Mutating a minibinder against a Parvularcula bermudensis thioesterase domain-containing protein

The starting design is a helical minibinder of 66 residues: MDFFERLEEDPDARDAFLKLQELVLRGPGGDFSEEDLEIAVDAFDAFFDDPDDVDPLKDAADRIFN

Its target is a thioesterase domain-containing protein from Parvularcula bermudensis, or possibly one domain of it: MGDWPGGMPPFLARVEGGEFEGWYTLVDAPNFAQFAGPFYFSFDEEDNAPVAAMALAAHHQNLGGTGHGGALMTFVDMAAFHTITPEVPDWKAVTVGVSCDFVGAGPIGGVLRCKGEILRAGGRSLFTRGLVTAAGAPVLNWSAHLMRMPTKGRG

This is the structural model for those sequences.
Amino acid sequence: MGDWPGGMPPFLARVEGGEFEGWYTLVDAPNFAQFAGPFYFSFDEEDNAPVAAMALAAHHQNLGGTGHGGALMTFVDMAAFHTITPEVPDWKAVTVGVSCDFVGAGPIGGVLRCKGEILRAGGRSLFTRGLVTAAGAPVLNWSAHLMRMPTKGRG
Amino acid sequence: MDFFERLEEDPDARDAFLKLQELVLRGPGGDFSEEDLEIAVDAFDAFFDDPDDVDPLKDAADRIFN
Repeated sequence: MGDWPGGMPPFLARVEGGEFEGWYTLVDAPNFAQFAGPFYFSFDEEDNAPVAAMALAAHHQNLGGTGHGGALMTFVDMAAFHTITPEVPDWKAVTVGVSCDFVGAGPIGGVLRCKGEILRAGGRSLFTRGLVTAAGAPVLNWSAHLMRMPTKGRG
Repeated sequence: MDFFERLEEDPDARDAFLKLQELVLRGPGGDFSEEDLEIAVDAFDAFFDDPDDVDPLKDAADRIFN
């Protein structure tokens, strides 16, 4: 259901098959998000709010065998970008700040989910927040400050 | 980004930026008022539109923290 505002960007494709059938994901191209992912994006069926997901695989694990904090923070950055999709559907924005409070482990083999919200949207700045869960259990609480492009020095 | 270089040049502006950022990021769970959020958003917007002018950051930080 949930259609991308203004049409699907060229950097996304629909997932065919599997648990995330019909969700959006990044097209296969060399970039950090493809290396760190995969990441999945959709919209809540009831309120159309952006939702993001990540299946934690072996390459995401830390030395103790659970999701690496850095991998989870990368997922937060992706979730924050998707949270602003209603305001910035082409994701032409940059991350200015992110805060993460880890409150639970990300289980390898599990699925991280996040439904974020925009707290405030100005002419340049967007302030967002959300809670990452695994099977309903809290994993981390986050907030993010994103800035609409273009800022010449960061592309 | 131009604003990174500007903040490097002006430690008082950088301090104001970090205080405003910390307040917003640490308080999405209700640690600051809706008015504080609007003041911070306006200050960041003004600064990002003209990074040579750091007064919006300093003024907002003064209004919220002093």

All structures and outcomes here come from computational predictions assessed at the interface, not from measurements.

The binder lays helices 2 and 3 across the target's strands and an adjoining loop. Its hydrophobic side chains cover target V96, F127, H145 and M147, while its acidic ones meet R120, R124 and the loop backbone. Each variant is compared with the parent sequence, the best design so far. Mutations always refer to the binder.

1. D2T+K58P changes a loop residue and a helix 4 residue, neither in steady contact with the target. The pair sharply decreases predicted affinity, and no reliable binding arrangement emerges. Lost contacts cannot explain this, though proline may disrupt helix 4.

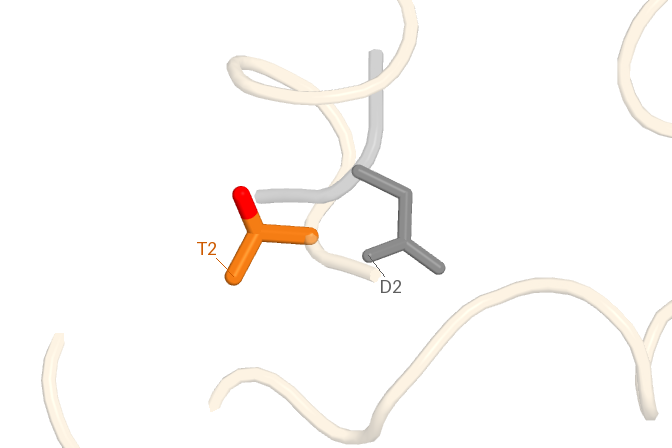
D2T is shown with no target residue near enough to draw; close-ups colour old side chains gray, new ones orange and target residues blue. Here and below, any dashes link polar atoms that lie close in one sampled model; the discussion ignores those that don't recur across predictions.

2. V24L+F48V alters V24, which rests on target F127, and F48, which lies against target V96, R124, H145 and M147. Relative to the parent sequence, the prediction is worse. The variant cannot be placed with confidence, perhaps because valine leaves much of the ring's space empty, although L24 may contribute.

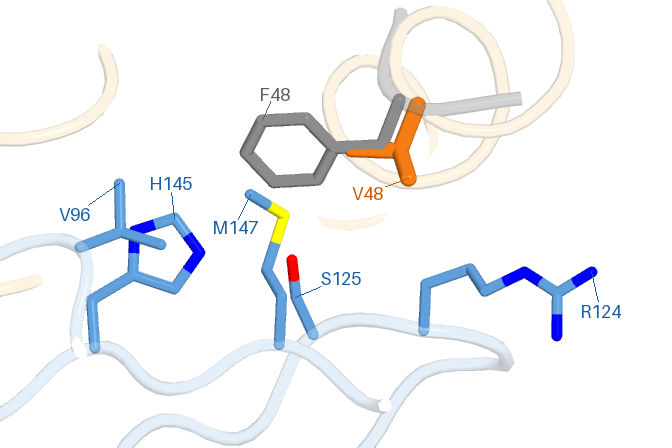
F48V is shown with target V96, R124, S125, H145 and M147.

3. P28I+D45Q+F48S replaces a loop proline with no steady contact, the F48 ring, and D45, which hydrogen-bonds to the backbone of target G123, R124 and S125. The result is expected to be a far looser binder. Its position is uncertain, plausibly because a polar anchor and a hydrophobic one change together.

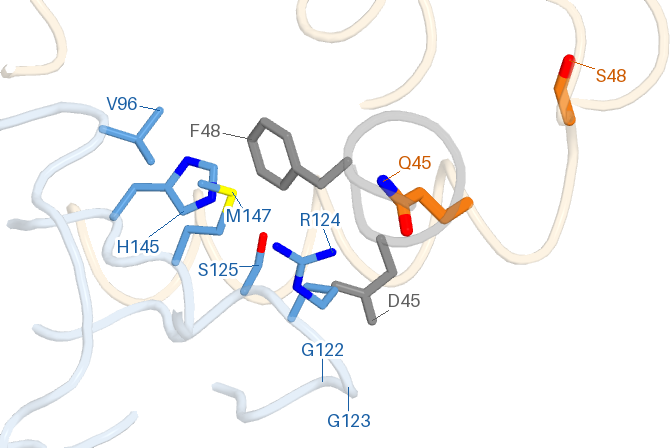
F48S and D45Q are overlaid on the parent's pose, near target V96, G123, R124, S125, H145 and M147.

4. L25M+E38Q+D45T changes L25, which touches target G97, S143 and A144, along with E38, salt-bridged to target R120, and the loop-binding D45. In predicted binding, the advantage goes heavily to the parent sequence. No dependable complex appears. Removing acids beside an arginine-rich loop is a possible cause.

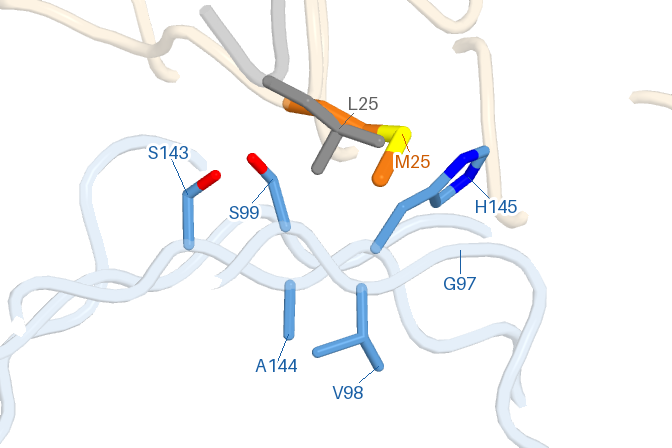
L25M is overlaid on the parent's pose, near target G97, S143, A144 and H145.

5. L25H+V41E+F48V alters L25 and F48 on the target's strands, plus V41, which contacts target R120 and F127. The modelled interface weakens greatly, and the binder finds no convincing position. Polar replacements and a smaller side chain probably erode its hydrophobic face.

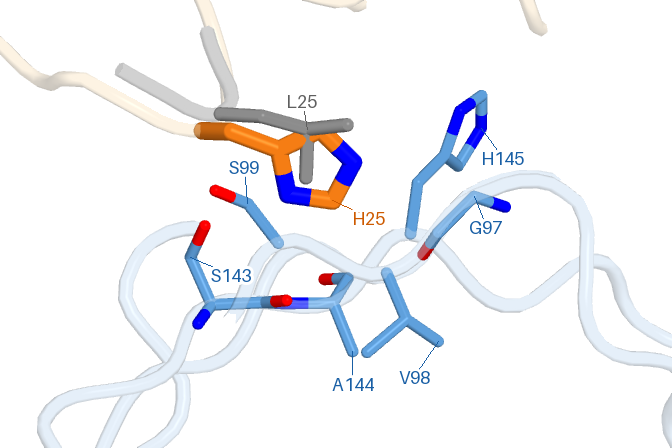
L25H is overlaid on the parent's pose, beside target G97, S143, A144 and H145.

6. Q21R+F44L+D62E changes Q21, hydrogen-bonded to target H145; F44, against target F127 and H145; and D62, which has no steady partner. Predicted binding is about unchanged. R21 touches H145 without the hydrogen bond, L44 grazes target S125 and F127, and binder D45 gains a hydrogen bond to S125. Gains and losses may cancel, and the parent sequence stays.

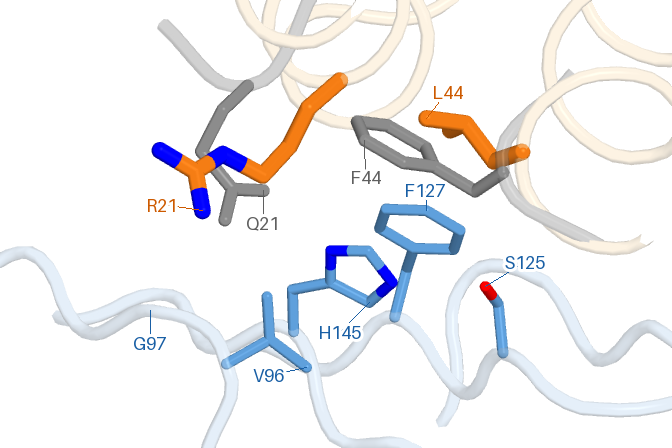
Q21R and F44L are shown with target V96, G97, S125, F127 and H145.

7. F44I alone replaces the ring lying against target F127 and H145. The change increases predicted affinity and is carried forward. I44 only brushes these residues and target S125, while binder D45 gains a hydrogen bond and packing with S125, and some packing elsewhere is lost. A smaller neighbour may let D45 settle against the loop. The leucine variant gains that bond too, but leucine's shape or the accompanying mutations may offset it.

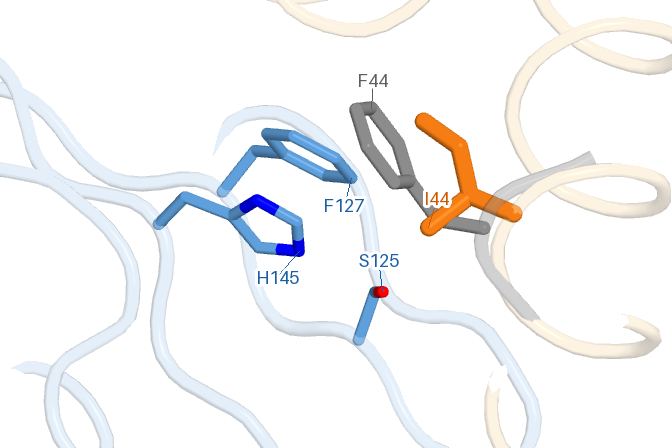
F44I is shown with target S125, F127 and H145.

8. D49P replaces an aspartate that touches target R124 and forms a salt bridge with it. Against the parent sequence, the prediction is far worse, with no trustworthy placement. Proline removes the charge and may also distort helix 3 beside F48.

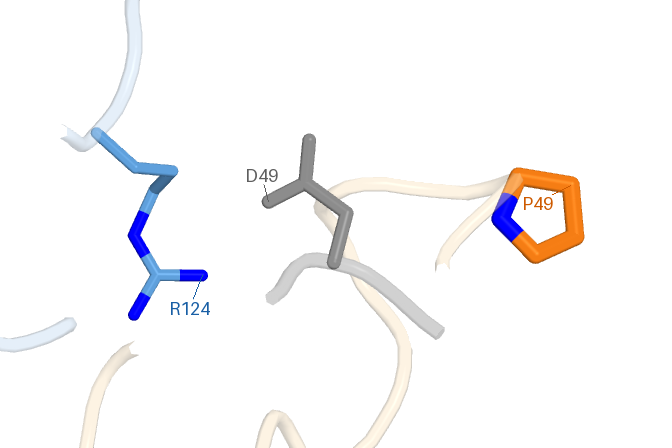
D49P is overlaid on the parent's pose, beside target R124.

9. F3Y+L37M+F48K changes F3, by target M147; L37, against target R120; and F48, on the patch around target V96. The variant is modelled as a much looser binder whose position is unresolved. Burying lysine's charge in a largely nonpolar site is a likely cost, though it is not tested alone.

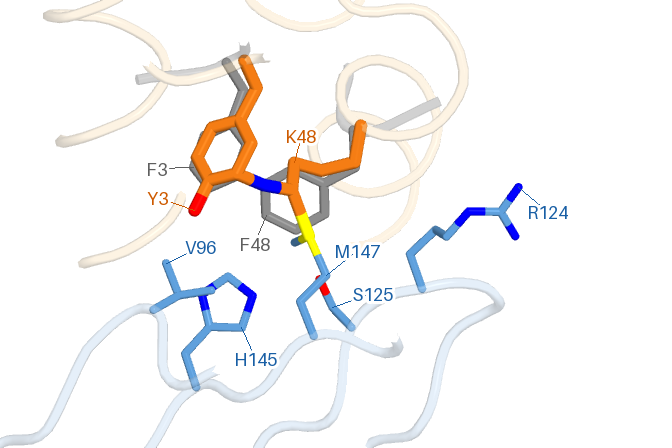
F48K and F3Y are shown with target V96, R124, S125, H145 and M147.

10. L25F replaces a leucine that, in the current parent sequence, leans on target F127. The predicted advantage goes to the variant, which becomes the parent sequence. F25 reaches target F127, S143, A144 and H145, although binder V41 loses its packing with F127. A broad, flat ring probably covers these strands more fully than leucine.

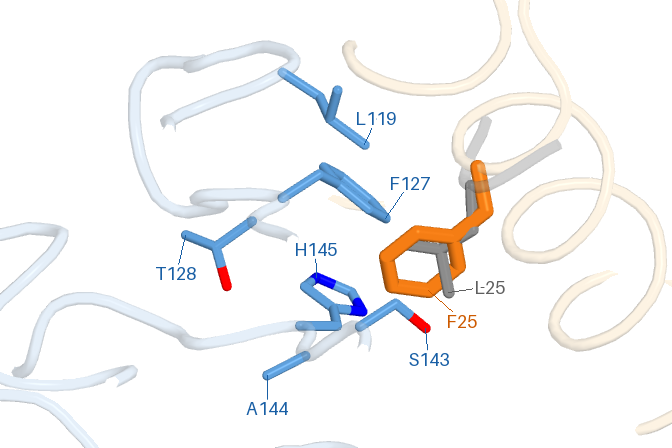
L25F is shown with target L119, F127, T128, S143, A144 and H145.

11. N66G changes the binder's C-terminal residue, which has no lasting target contact. The modelled interface holds about as well as before. Glycine makes no steady contact either, which probably explains the tie, and it is not kept.

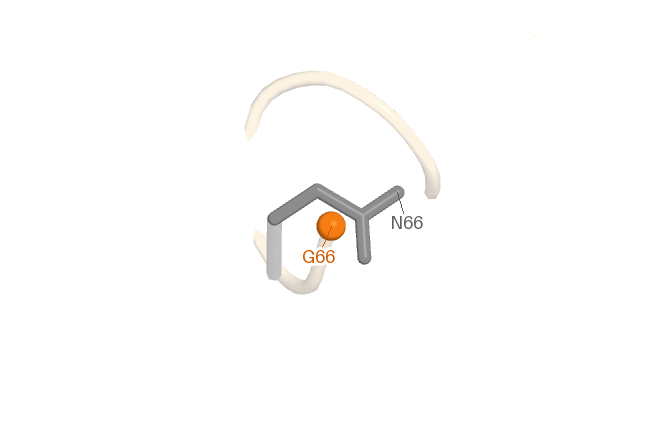
N66G is shown with no target residue close enough to draw.

12. F48V, now alone, replaces the ring that contacts target V96, R124, H145 and M147, at a residue that also makes a backbone hydrogen bond to R124. Predicted binding is severely impaired. V48 retains only the M147 contact, so valine appears too short to span the patch. This fits the losses in the earlier variants that replace F48.

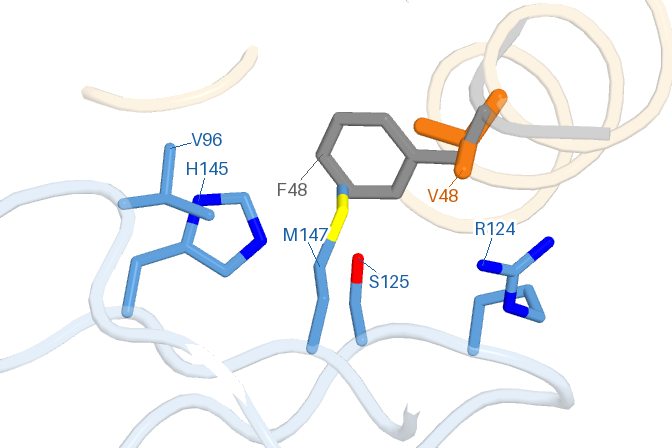
F48V is shown among target V96, R124, S125, H145 and M147.

13. F3Y+E9Q+D15A changes F3, now touching target V96 and M147, and two acids without steady contacts. Together they increase predicted affinity, and all three are kept. Y3 has the same partners, while Q9 and A15 gain none, so the contacts do not explain the improvement. Tyrosine's acceptance here does suggest that it is not the main problem in variant 9.

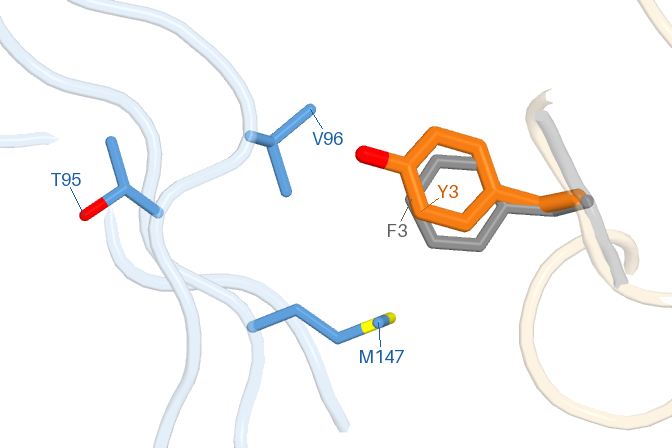
F3Y is shown with target T95, V96 and M147.

14. V24R replaces a valine nestled against target R120 and F127. Compared with the parent sequence, the computed result is far worse, and no credible binding mode emerges. A long, positive side chain probably crowds this spot and repels R120.

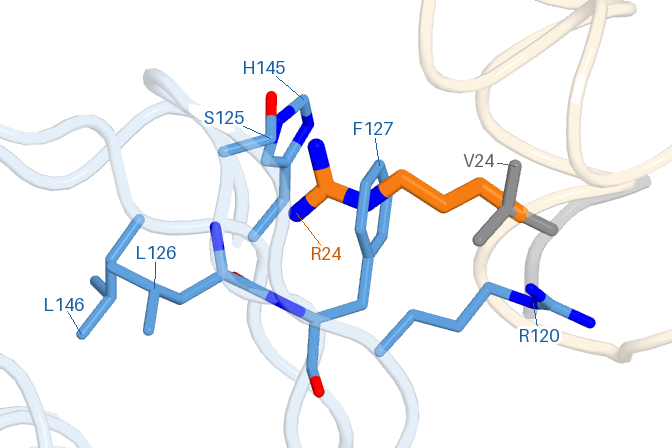
V24R is overlaid on the parent's pose, near target R120, S125, F127 and H145.

15. V24M+F25Y+V41N changes V24, on target R120 and F127; F25, spread over the strands; and V41, now just skimming target R120, G122 and F127. A far looser binder is predicted. Yet M24 and Y25 keep the old partners, Y25 adds a hydrogen bond to the backbone of target G97, and N41 contacts R120. Binder D45 loses its packing with target S125, but the contacts explain little. Crowding or the burial of polar groups may outweigh the added bond.

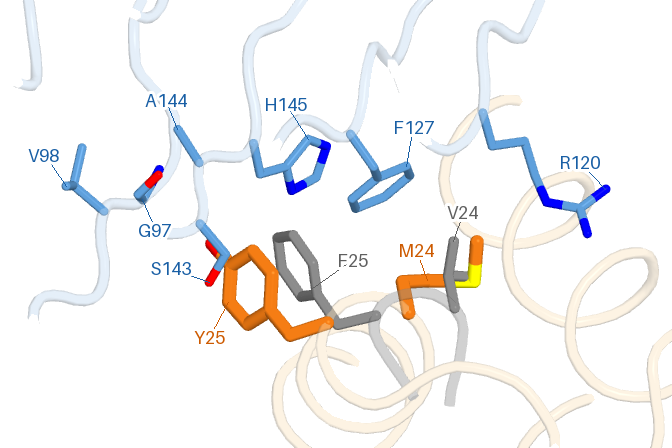
F25Y and V24M are shown with target G97, R120, F127, S143, A144 and H145.

16. S33T alters a loop serine without a steady target partner. Predicted binding is roughly a tie, so the parent sequence stays. T33 also lacks a partner, and its extra methyl group presumably sits clear of the interface.

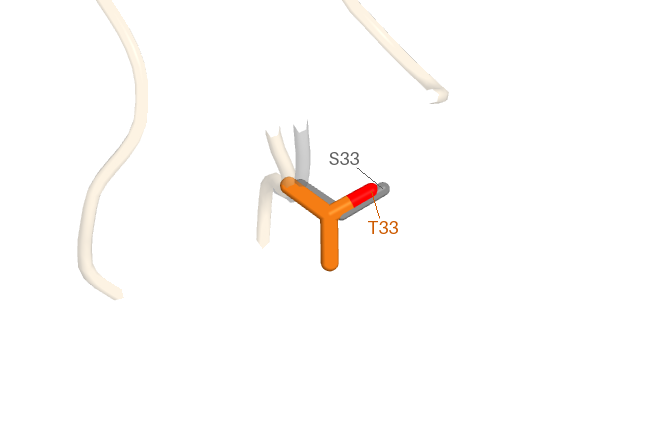
S33T is shown with no target residue within drawing distance.

17. F4Q+E38D changes F4, which makes no stable target contact, and E38, which now only grazes target R120. The modelled interface strengthens, and both mutations join the parent sequence. D38 forms a salt bridge with R120, binder E34 gains a backbone hydrogen bond to the same arginine, and Q4 stays unengaged. The shorter acid may suit R120 better, but its effect cannot be separated from that of F4Q.

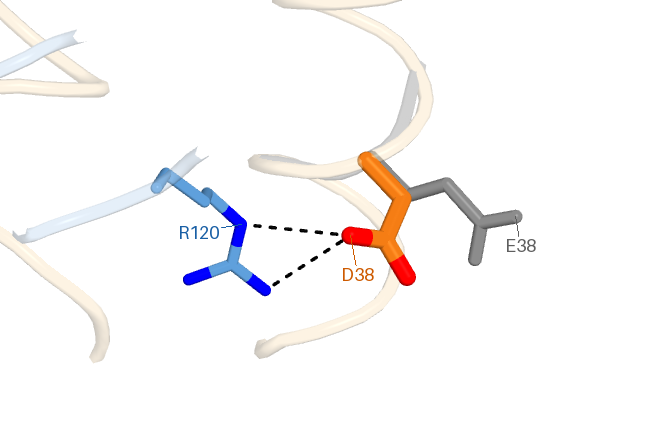
E38D is shown with target R120.

18. I44F restores the original ring where isoleucine lightly touches target S125, F127 and H145. Predicted binding is impaired, so I44 stays. F44 presses against F127 and H145, while binder D45 trades its hydrogen bond and packing with S125 for contact with target G122 and G123. This mirrors variant 7 and suggests that the fit of D45 matters more than extra packing at position 44.

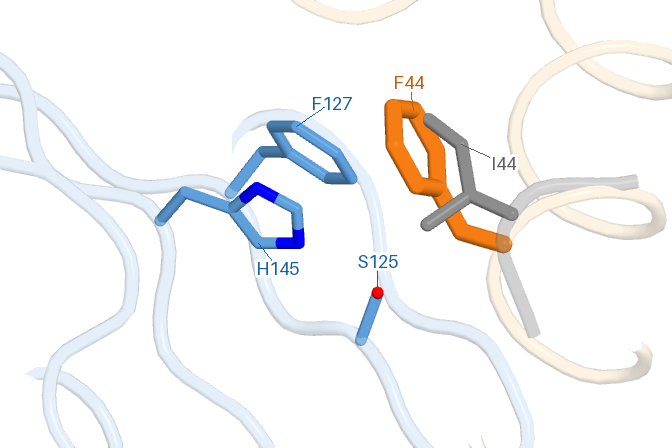
I44F is shown with target S125, F127 and H145.

The best design overall is variant 17, carrying F3Y+F4Q+E9Q+D15A+L25F+E38D+F44I. It is predicted to bind far better than the starting design, and its interface is modelled with confidence.

Final sequence: MDYQERLEQDPDARAAFLKLQELVFRGPGGDFSEEDLDIAVDAIDAFFDDPDDVDPLKDAADRIFN

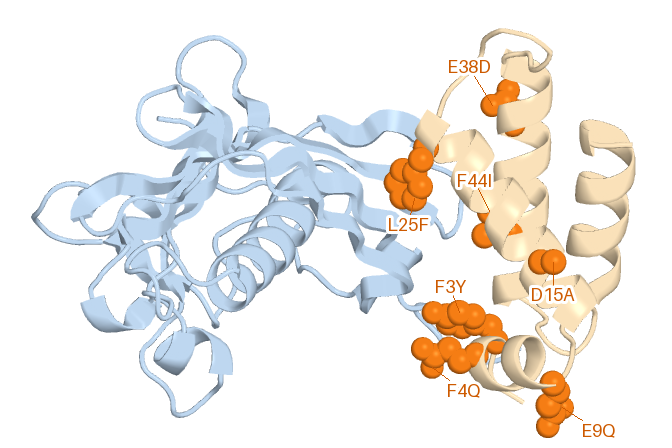
The whole final complex is shown with the target pale blue, the binder pale orange and side chains that differ from the start as orange spheres.

Against this target, the predictions favor a hydrophobic face bordered by acids. Phenylalanine suits binder position 48, over target V96, R124, H145 and M147, and position 25, over target F127 and S143 to H145. Binder Y3 and F17 add aromatic cover around target V96, and binder Q21 hydrogen-bonds to target H145. Compact nonpolar side chains are favored at binder positions 24, 41 and 44, with isoleucine preferred to phenylalanine at 44. Among the binder's acids, E34 and D38 engage target R120, D45 holds target G123 to S125, and D49 pairs with target R124.

The predictions disfavor shrinking F48, placing arginine at 24 and placing proline at 49. Less directly, because the evidence comes from combined mutations, they also argue against neutralizing the interface acids or making positions 25 and 41 polar.